The target is a glycan binding protein Y3-like domain-containing protein from Xylariales.

Target sequence: MQLNALILALLPAVATVSAECHRSGINWGVHRDAALRAVDAFCSPSGISGFFNQGQKKTRCVNTGQQHVDLEVQWVGRGGLTLNDGDCQKRLKDEILACDRGGRKTTADWYFSADPNEGRC

Starting minibinder sequence: QQQIKELKKRIDQLKKDFDKEYNEFLKRIKKLAKKGGNDKDVKMAIRDEVELFAEIAAEYQQQLQQLQQQLQQLQQQQ

Here is the predicted structure of the unmutated complex.
């Protein structure tokens, strides 16, 4: 009779992870609300929304306590295009709310990523 | 004229958004303090909230300064 099988059986059940969700790394845990608040503030033309040149990526690192969140937005379509603050907020929050370990998704040629990391920026 | 009115509206809205964020921050701090201000985990959570609010406030201040500079420039053109 082996204790090893009981230890392995105590691993947490993992919900099915879509291609948009990270499969490893840390969870938001108690810091999810802080990440959502960061998105509200940093989705601004001085932050990570506003006008993008073709292929331009904008990134922000925001300290949320014992974690930080890495926010990324990239226009991967043709020419230049503007991302308004509201769309920036909705799309990044979708990844934070849908994915316990952070997520990324490209939709209509806009790439959005929100990722929790240990420590400070 | 119309551009000046629109900038003033944006500035007013930004101030309202910040006031709301600040009031929500105060509510979160008060709720944490009621859980036991001497508790080690509660003290850490309060520190984390203060640090996050400082980053958020700095972003709002940057946006406000940019809008105020634009408004001043347009008012000088009149």
């Amino acid at each position: 009779m082996q204790l090893n099988a009981l230890i392995l059986a105590l691993l947490p059940a993992v919900a099915t992870v879509s291609a948009e969700c990270h499969r490893s790394g840390i969870n938001w845990g108690v810091h999810r609300d802080a990440a959502l608040r960061a998105v509200d503030a940093f989705c601004s033309p001085s932050g990570i929304s506003g006008f993008f040149n073709q292929g331009q990526k904008k990134t922000r690192c925001v300290n949320t306590g014992q974690q930080h969140v890495d926010l990324e937005v990239q226009w991967v379509g043709r020419g230049g295009l503007t991302l308004n603050d509201g769309d920036c907020q909705k799309r990044l929050k979708d990844e934070i709310l849908a994915c316990d370990r952070g997520g990324r998704k490209t939709t209509a040629d806009w790439y959005f990523s929100a990722d929790p990391n240990e420590g400070r920026c | 004229q119309q551009q000046i009115k629109e900038l003033k509206k944006r500035i007013d809205q930004l101030k309202k958004d910040f006031d709301k964020e600040y009031n929500e921050f105060l509510k979160r701090i008060k709720k944490l303090a009621k859980k036991g201000g001497n508790d080690k985990d509660v003290k850490m959570a309060i520190r984390d909230e203060v640090e996050l609010f400082a980053e958020i406030a700095a972003e709002y201040q940057q946006q406000l300064q940019q809008l105020q500079q634009q408004l001043q420039q347009l008012q000088q053109q009149q």

All structures, and all judgements of whether a change strengthens, weakens or maintains binding, are computed rather than measured.

The first trial makes M44E+A45M in the binder's second helix, where M44 rests against target Q66 and A45 has no steady contact. The variant is predicted to bind better and becomes the incumbent. E44 now lies against target V30, and M45 grazes target V30 and D33. Glutamate may suit this loop region better than methionine, though either substitution could be responsible.

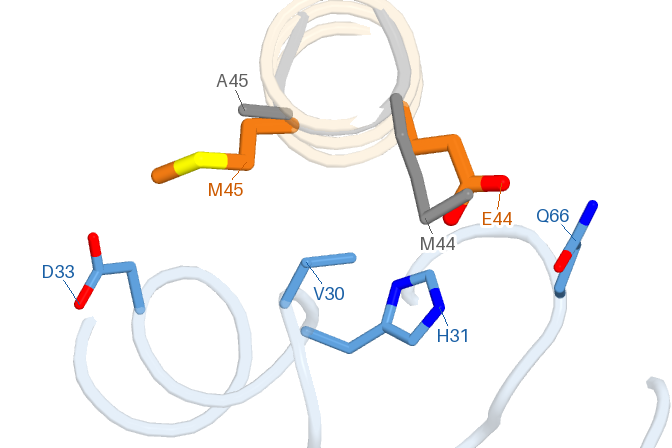
M44E+A45M beside target V30, H31, D33 and Q66, with old side chains in gray, new ones in orange and target residues in blue. Each close-up shows one of several predicted models, with close polar atoms joined by dashes; a bond that most other predictions lack is treated as absent in the text.

Trial 2 introduces E44F+D48E+E51P. In the incumbent, E44 touches target V30, D48 hydrogen-bonds to target H31 and contacts A34, and E51 meets target G65 and forms a salt bridge with R120. Predicted affinity is far lower, and no reliable binding mode emerges. Proline probably disrupts the helix while also removing the charge that pairs with target R120.

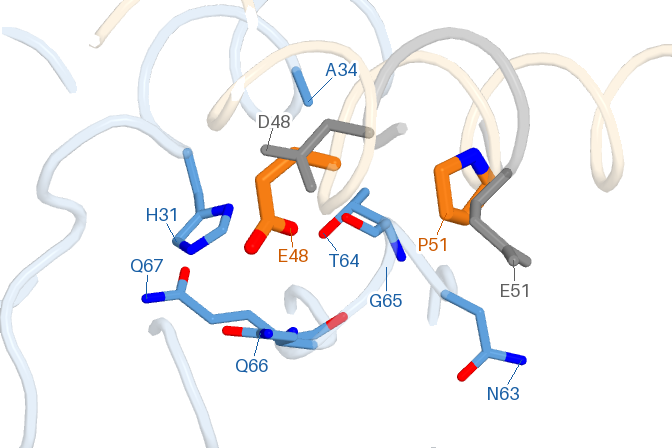
D48E+E51P near target H31, A34, T64 and G65.

Trial 3 combines D48E+L52K, altering the partner of target H31 and a leucine that nestles against target A34, R37 and A38. This variant is expected to be a much weaker binder and cannot be placed with confidence. Lysine plausibly fits poorly between two alanines and a like-charged arginine, although the longer acid may also contribute.

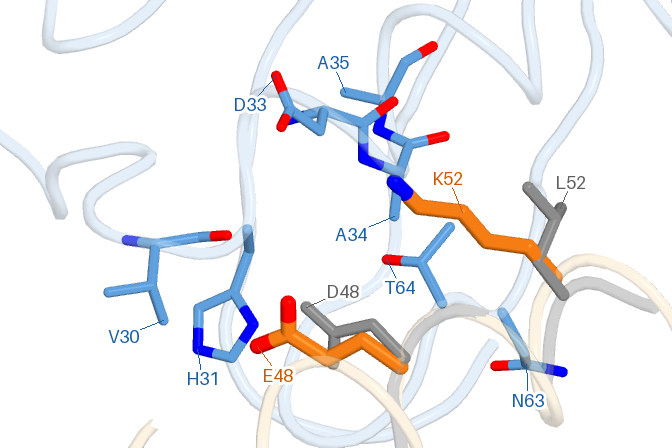
D48E+L52K with target H31, D33, A34 and T64.

In trial 4, R28F+R47G replaces two binder arginines: R28, on the first helix, sits against the like-charged target R37, while R47 only brushes target Q66. The pair is predicted to impair binding severely, leaving the pose uncertain. Any relief of repulsion may be outweighed by the bulky ring or by glycine loosening the second helix.

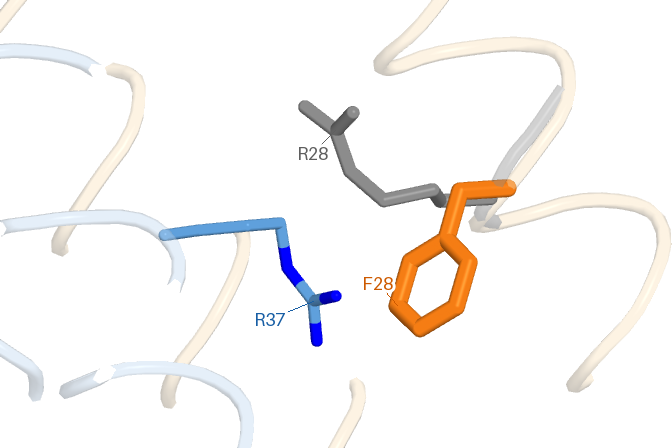
R28F next to target R37.

Trial 5 changes three consecutive residues with R47T+D48Y+E49D. R47 lies near target Q66, D48 bonds to target H31, and E49 forms a salt bridge with target R37. The variant is predicted to bind worse, and its contacts cannot be assigned reliably. Tyrosine may be too large for the aspartate's site, and the shorter acid may reach the arginine less easily.

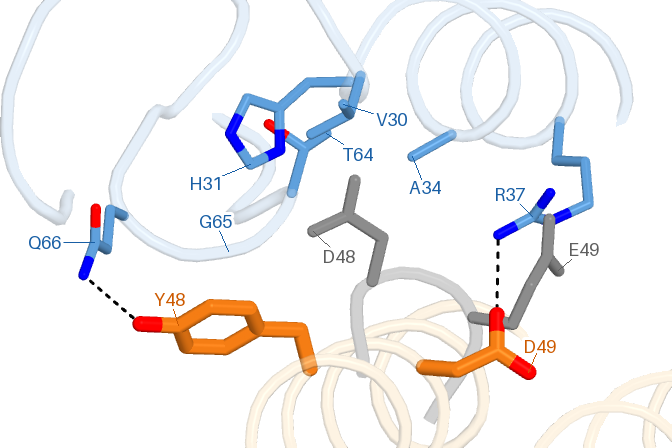
D48Y+E49D among target H31, A34, R37 and G65.

Trial 6 tests E49M+I56V+Q63H, affecting the salt bridge to target R37, the contact of I56 with target A41, and the hydrogen bond from Q63 to target S46. Predicted affinity is lower. The binder adopts a different pose, with M49 against target A41 and F42, V56 against target S46, and H63 without a steady partner. Trading a charged anchor for methionine may draw position 49 toward the nonpolar patch.

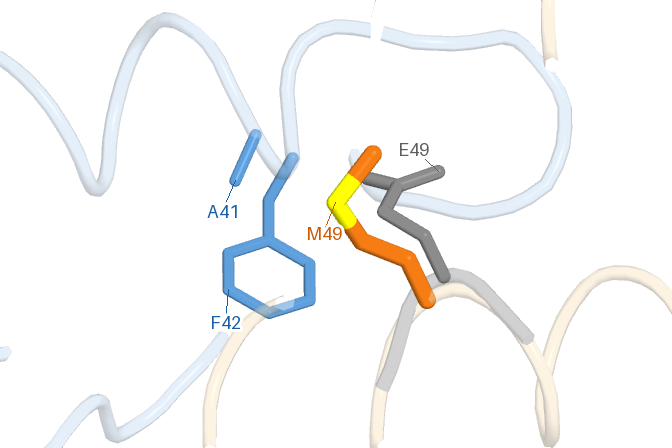
E49M beside target A41 and F42.

In trial 7, R47S+L52Y replaces the arginine skimming target Q66 and the leucine seated on target A34, R37 and A38. The design is predicted to bind far worse, with no dependable pose. A likely explanation is that tyrosine needs more room than this closely apposed target helix allows.

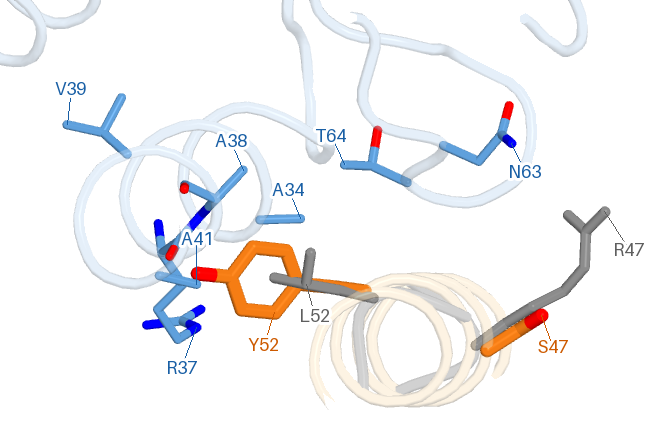
R47S+L52Y with target A34, R37, A38 and A41.

Trial 8 makes I4L+G36S, in the binder's first helix and connecting loop, where neither residue steadily contacts the target. Predicted affinity is essentially unchanged, and the incumbent stays. The new residues also remain off the interface, which probably explains the tolerance. Elsewhere, binder E55 meets target F42 and binder Q66 meets target S46, without evident benefit.

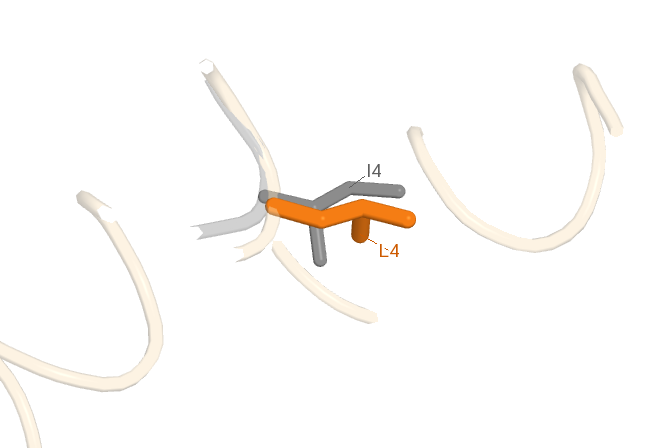
I4L, with no target residue close enough to be drawn.

Trial 9 applies E44P+E49R+L52F to residues that respectively touch target V30, pair with target R37 and lie against target A34, R37 and A38. The result is expected to be a much weaker binder, and no convincing complex forms in the model. Each substitution has a plausible cost: proline strains the helix, arginine faces another positive charge, and phenylalanine crowds the leucine's site.

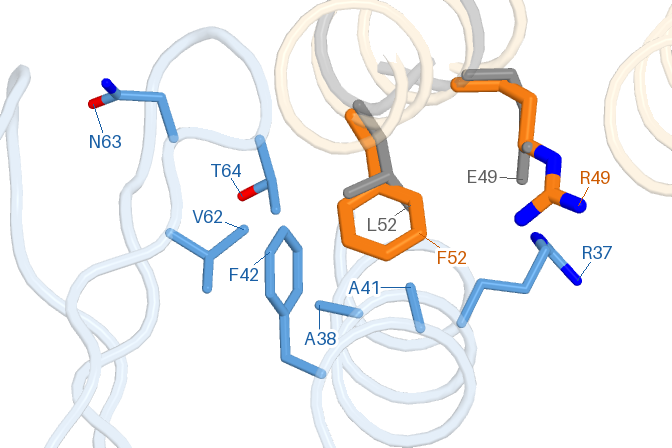
E49R+L52F near target R37, A38, A41 and F42.

In trial 10, R28Q+D48E alters the arginine beside target R37 and the aspartate bonded to target H31. The combination is predicted to impair binding. The pose changes, so that Q28 meets target R120 and E48 has no lasting contact. Because glutamate preserves the charge, side-chain length may matter at position 48, though this substitution is not tested alone.

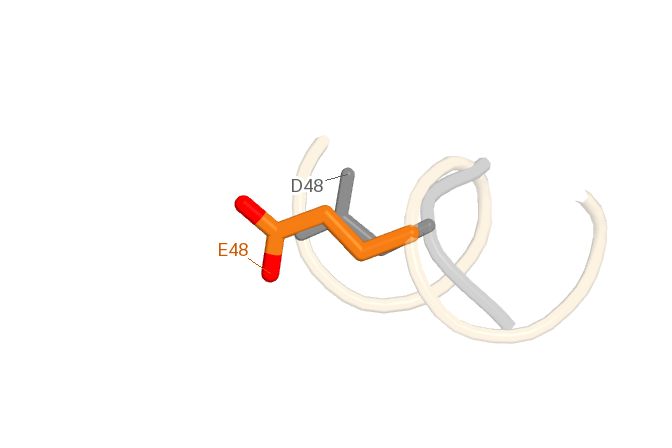
D48E, with no target residue within drawing distance.

Trial 11 introduces D41E+E44P+E55L. Binder D41 and E44 both touch target V30, while E55 lies along target V62 and N63 and hydrogen-bonds to the latter. Predicted affinity is much lower, and the binder's placement is unresolved. Proline within the helix is again a likely cause, so little can be inferred about the other two substitutions.

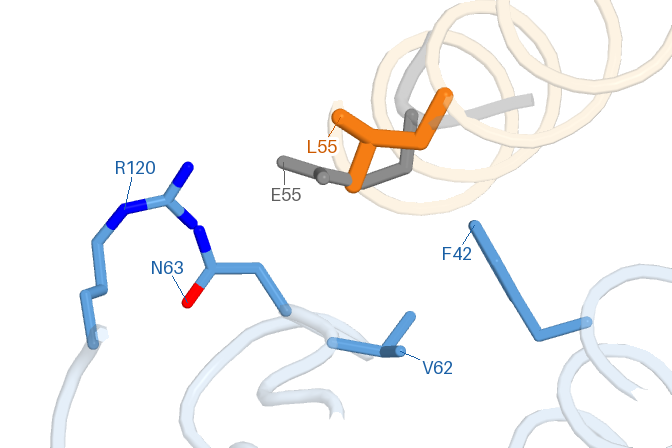
E55L with target F42, V62, N63 and R120.

Trial 12 makes R28A+E51D, at the arginine adjoining target R37 and the glutamate that contacts target G65 and R120. This design is predicted to bind better and becomes the incumbent. A28 still touches target R37, now without a like charge. D51 keeps the salt bridge to target R120, adds contact with T64 and hydrogen-bonds to the G65 backbone. Binder E44 also gains a hydrogen bond to target H31, and M45 settles against target V30. Reduced repulsion and a closer fit to the target loop may both contribute.

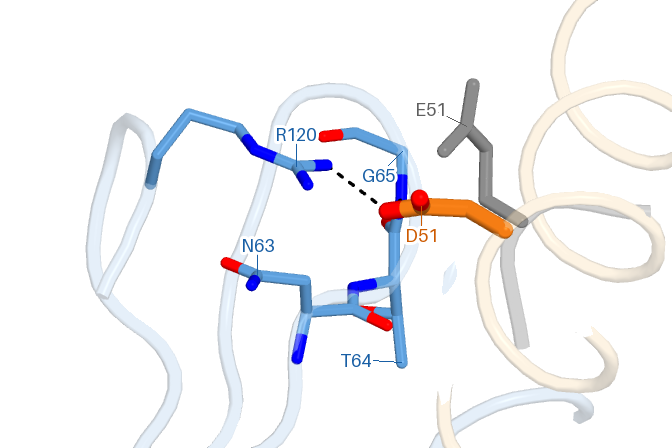
E51D beside target N63, T64, G65 and R120.

In trial 13, E21K+I56F changes a first-helix glutamate that grazes target A41 and an isoleucine resting on target A41 and F42. The variant is predicted to bind far worse and yields no trustworthy pose. Lysine may be repelled by target R37, one helical turn from A41, but this trial cannot separate the two substitutions.

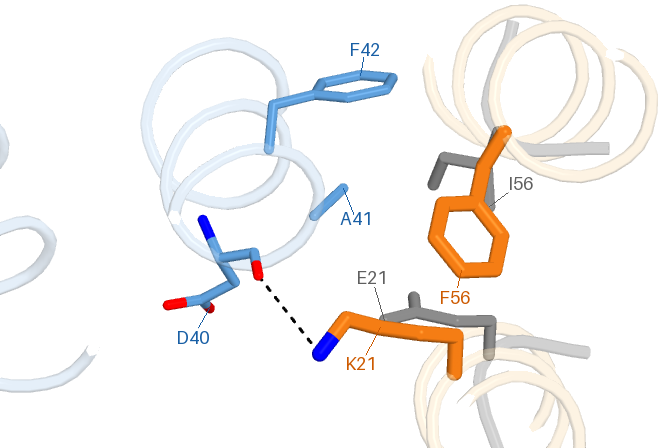
E21K+I56F near target D40, A41 and F42.

Trial 14 combines E55L+I56F+E59D. E55 contacts target V62 and bonds to N63, I56 lies on target A41 and F42, and E59 touches target F42 while pairing with R60. The set is predicted to improve binding greatly and is carried forward as the incumbent. L55 lies against target F42 and V62, F56 covers target A41 and F42, and D59 retains the salt bridge. Binder E21 gains a salt bridge with target R37, and Q63 bonds to the target S46 backbone. Meanwhile, M45 leaves target V30, and D51 loses its contact with target T64 and its bond to G65.

Fuller nonpolar coverage around target F42 probably outweighs the lost hydrogen bonds, although no single substitution can be credited. Since I56F is accommodated here, E21K becomes the likelier liability in trial 13.

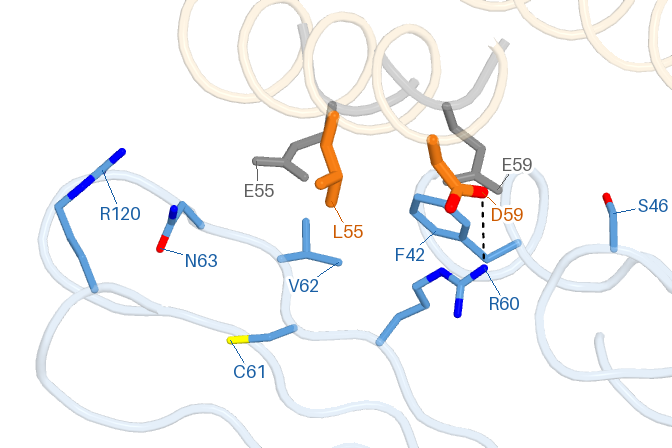
E55L+E59D with target F42, R60, V62 and N63.

Trial 15 tests D17N+F25Y+F56L. D17 lightly touches target S44 and S46, F25 just reaches target R37, and F56 sits on target A41 and F42. Predicted affinity is far lower. The pose shifts, N17 and Y25 have no steady contacts, and L56 lies against target D40 and A41. Binder E21 loses target R37 and A41 and approaches the like-charged D40; binder D41 leaves target V30, while K31 pairs with target D33. The aromatic ring may help hold this incumbent in register, though the first-helix substitutions could also matter.

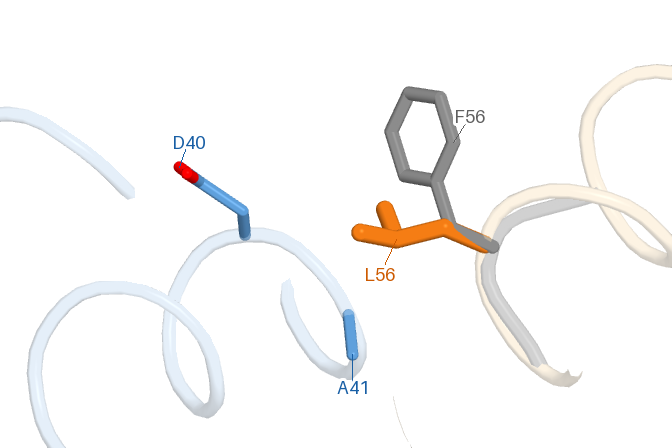
F56L next to target D40 and A41.

In trial 16, E21K+L52I replaces the glutamate now paired with target R37 and the leucine against target R37 and A38. The variant is expected to be a much weaker binder, with no well-defined pose. Charge reversal probably turns an attraction into a repulsion, and the β-branched isoleucine may fit less well than leucine.

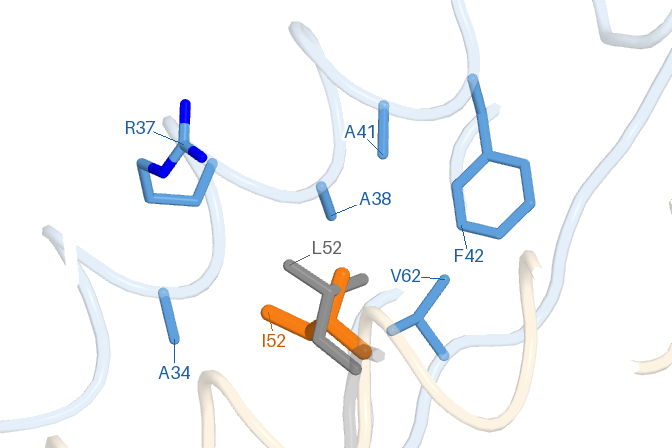
L52I among target A34, R37, A38 and F42.

Trial 17 introduces D48N+E49Q+L52A. D48 hydrogen-bonds to target H31 and the G65 backbone, E49 pairs with target R37, and L52 contacts target R37 and A38. Together these substitutions are predicted to impair binding heavily, and the complex cannot be modelled with confidence. Neutralizing both acids while truncating the leucine probably weakens polar and nonpolar anchors at once.

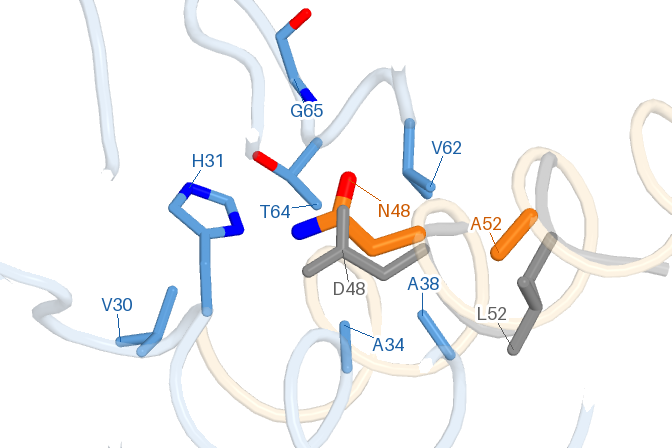
D48N+L52A with target H31, A34, A38 and G65.

Trial 18 makes A28I+E44Q, where A28 only skims target R37 and E44 touches target V30 and hydrogen-bonds to H31. The design is predicted to bind much worse. I28 presses against target R37, and Q44 keeps contact with target V30 and H31 but lacks the hydrogen bond. That loss, or crowding of the arginine, may contribute, but these modest contact changes do not fully explain so large an effect.

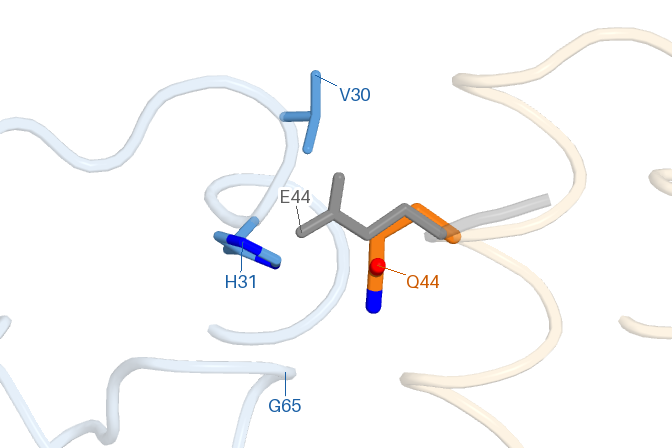
E44Q beside target V30, H31 and G65.

The best design overall is the incumbent from trial 14, which carries R28A+M44E+A45M+E51D+E55L+I56F+E59D. It is predicted to bind far better than the starting design, and its interface is modelled with confidence.

Final sequence: QQQIKELKKRIDQLKKDFDKEYNEFLKAIKKLAKKGGNDKDVKEMIRDEVDLFALFAADYQQQLQQLQQQLQQLQQQQ

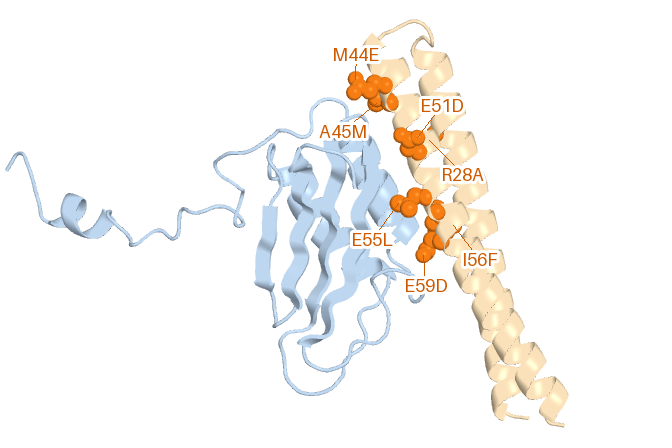
The whole final complex, with the target in pale blue, the binder in pale orange and side chains that differ from the start as orange spheres.

The predictions favor a binder helix that presents a nonpolar patch flanked by acids. The patch consists of leucine at 52 against target R37 and A38, leucine at 55 against target F42 and V62, and phenylalanine at 56 over target A41 and F42. Among the binder's acids, E21 and E49 pair with target R37, D59 pairs with target R60, and E44 and D48 hydrogen-bond to target H31, with D48 also reaching the target G65 backbone. At the edges, binder D41, M45 and Q63 meet target V30, D33 and S46, respectively. Alanine at binder position 28 and aspartate at 51 are favored as a pair.

The predictions disfavor positive charges near target R37, proline in the contacting helix, longer or neutral side chains at binder position 48, bulky hydrophobic ones at 28, and every tested replacement of L52. Because all substitutions are made in combination, these preferences for individual positions remain inferences.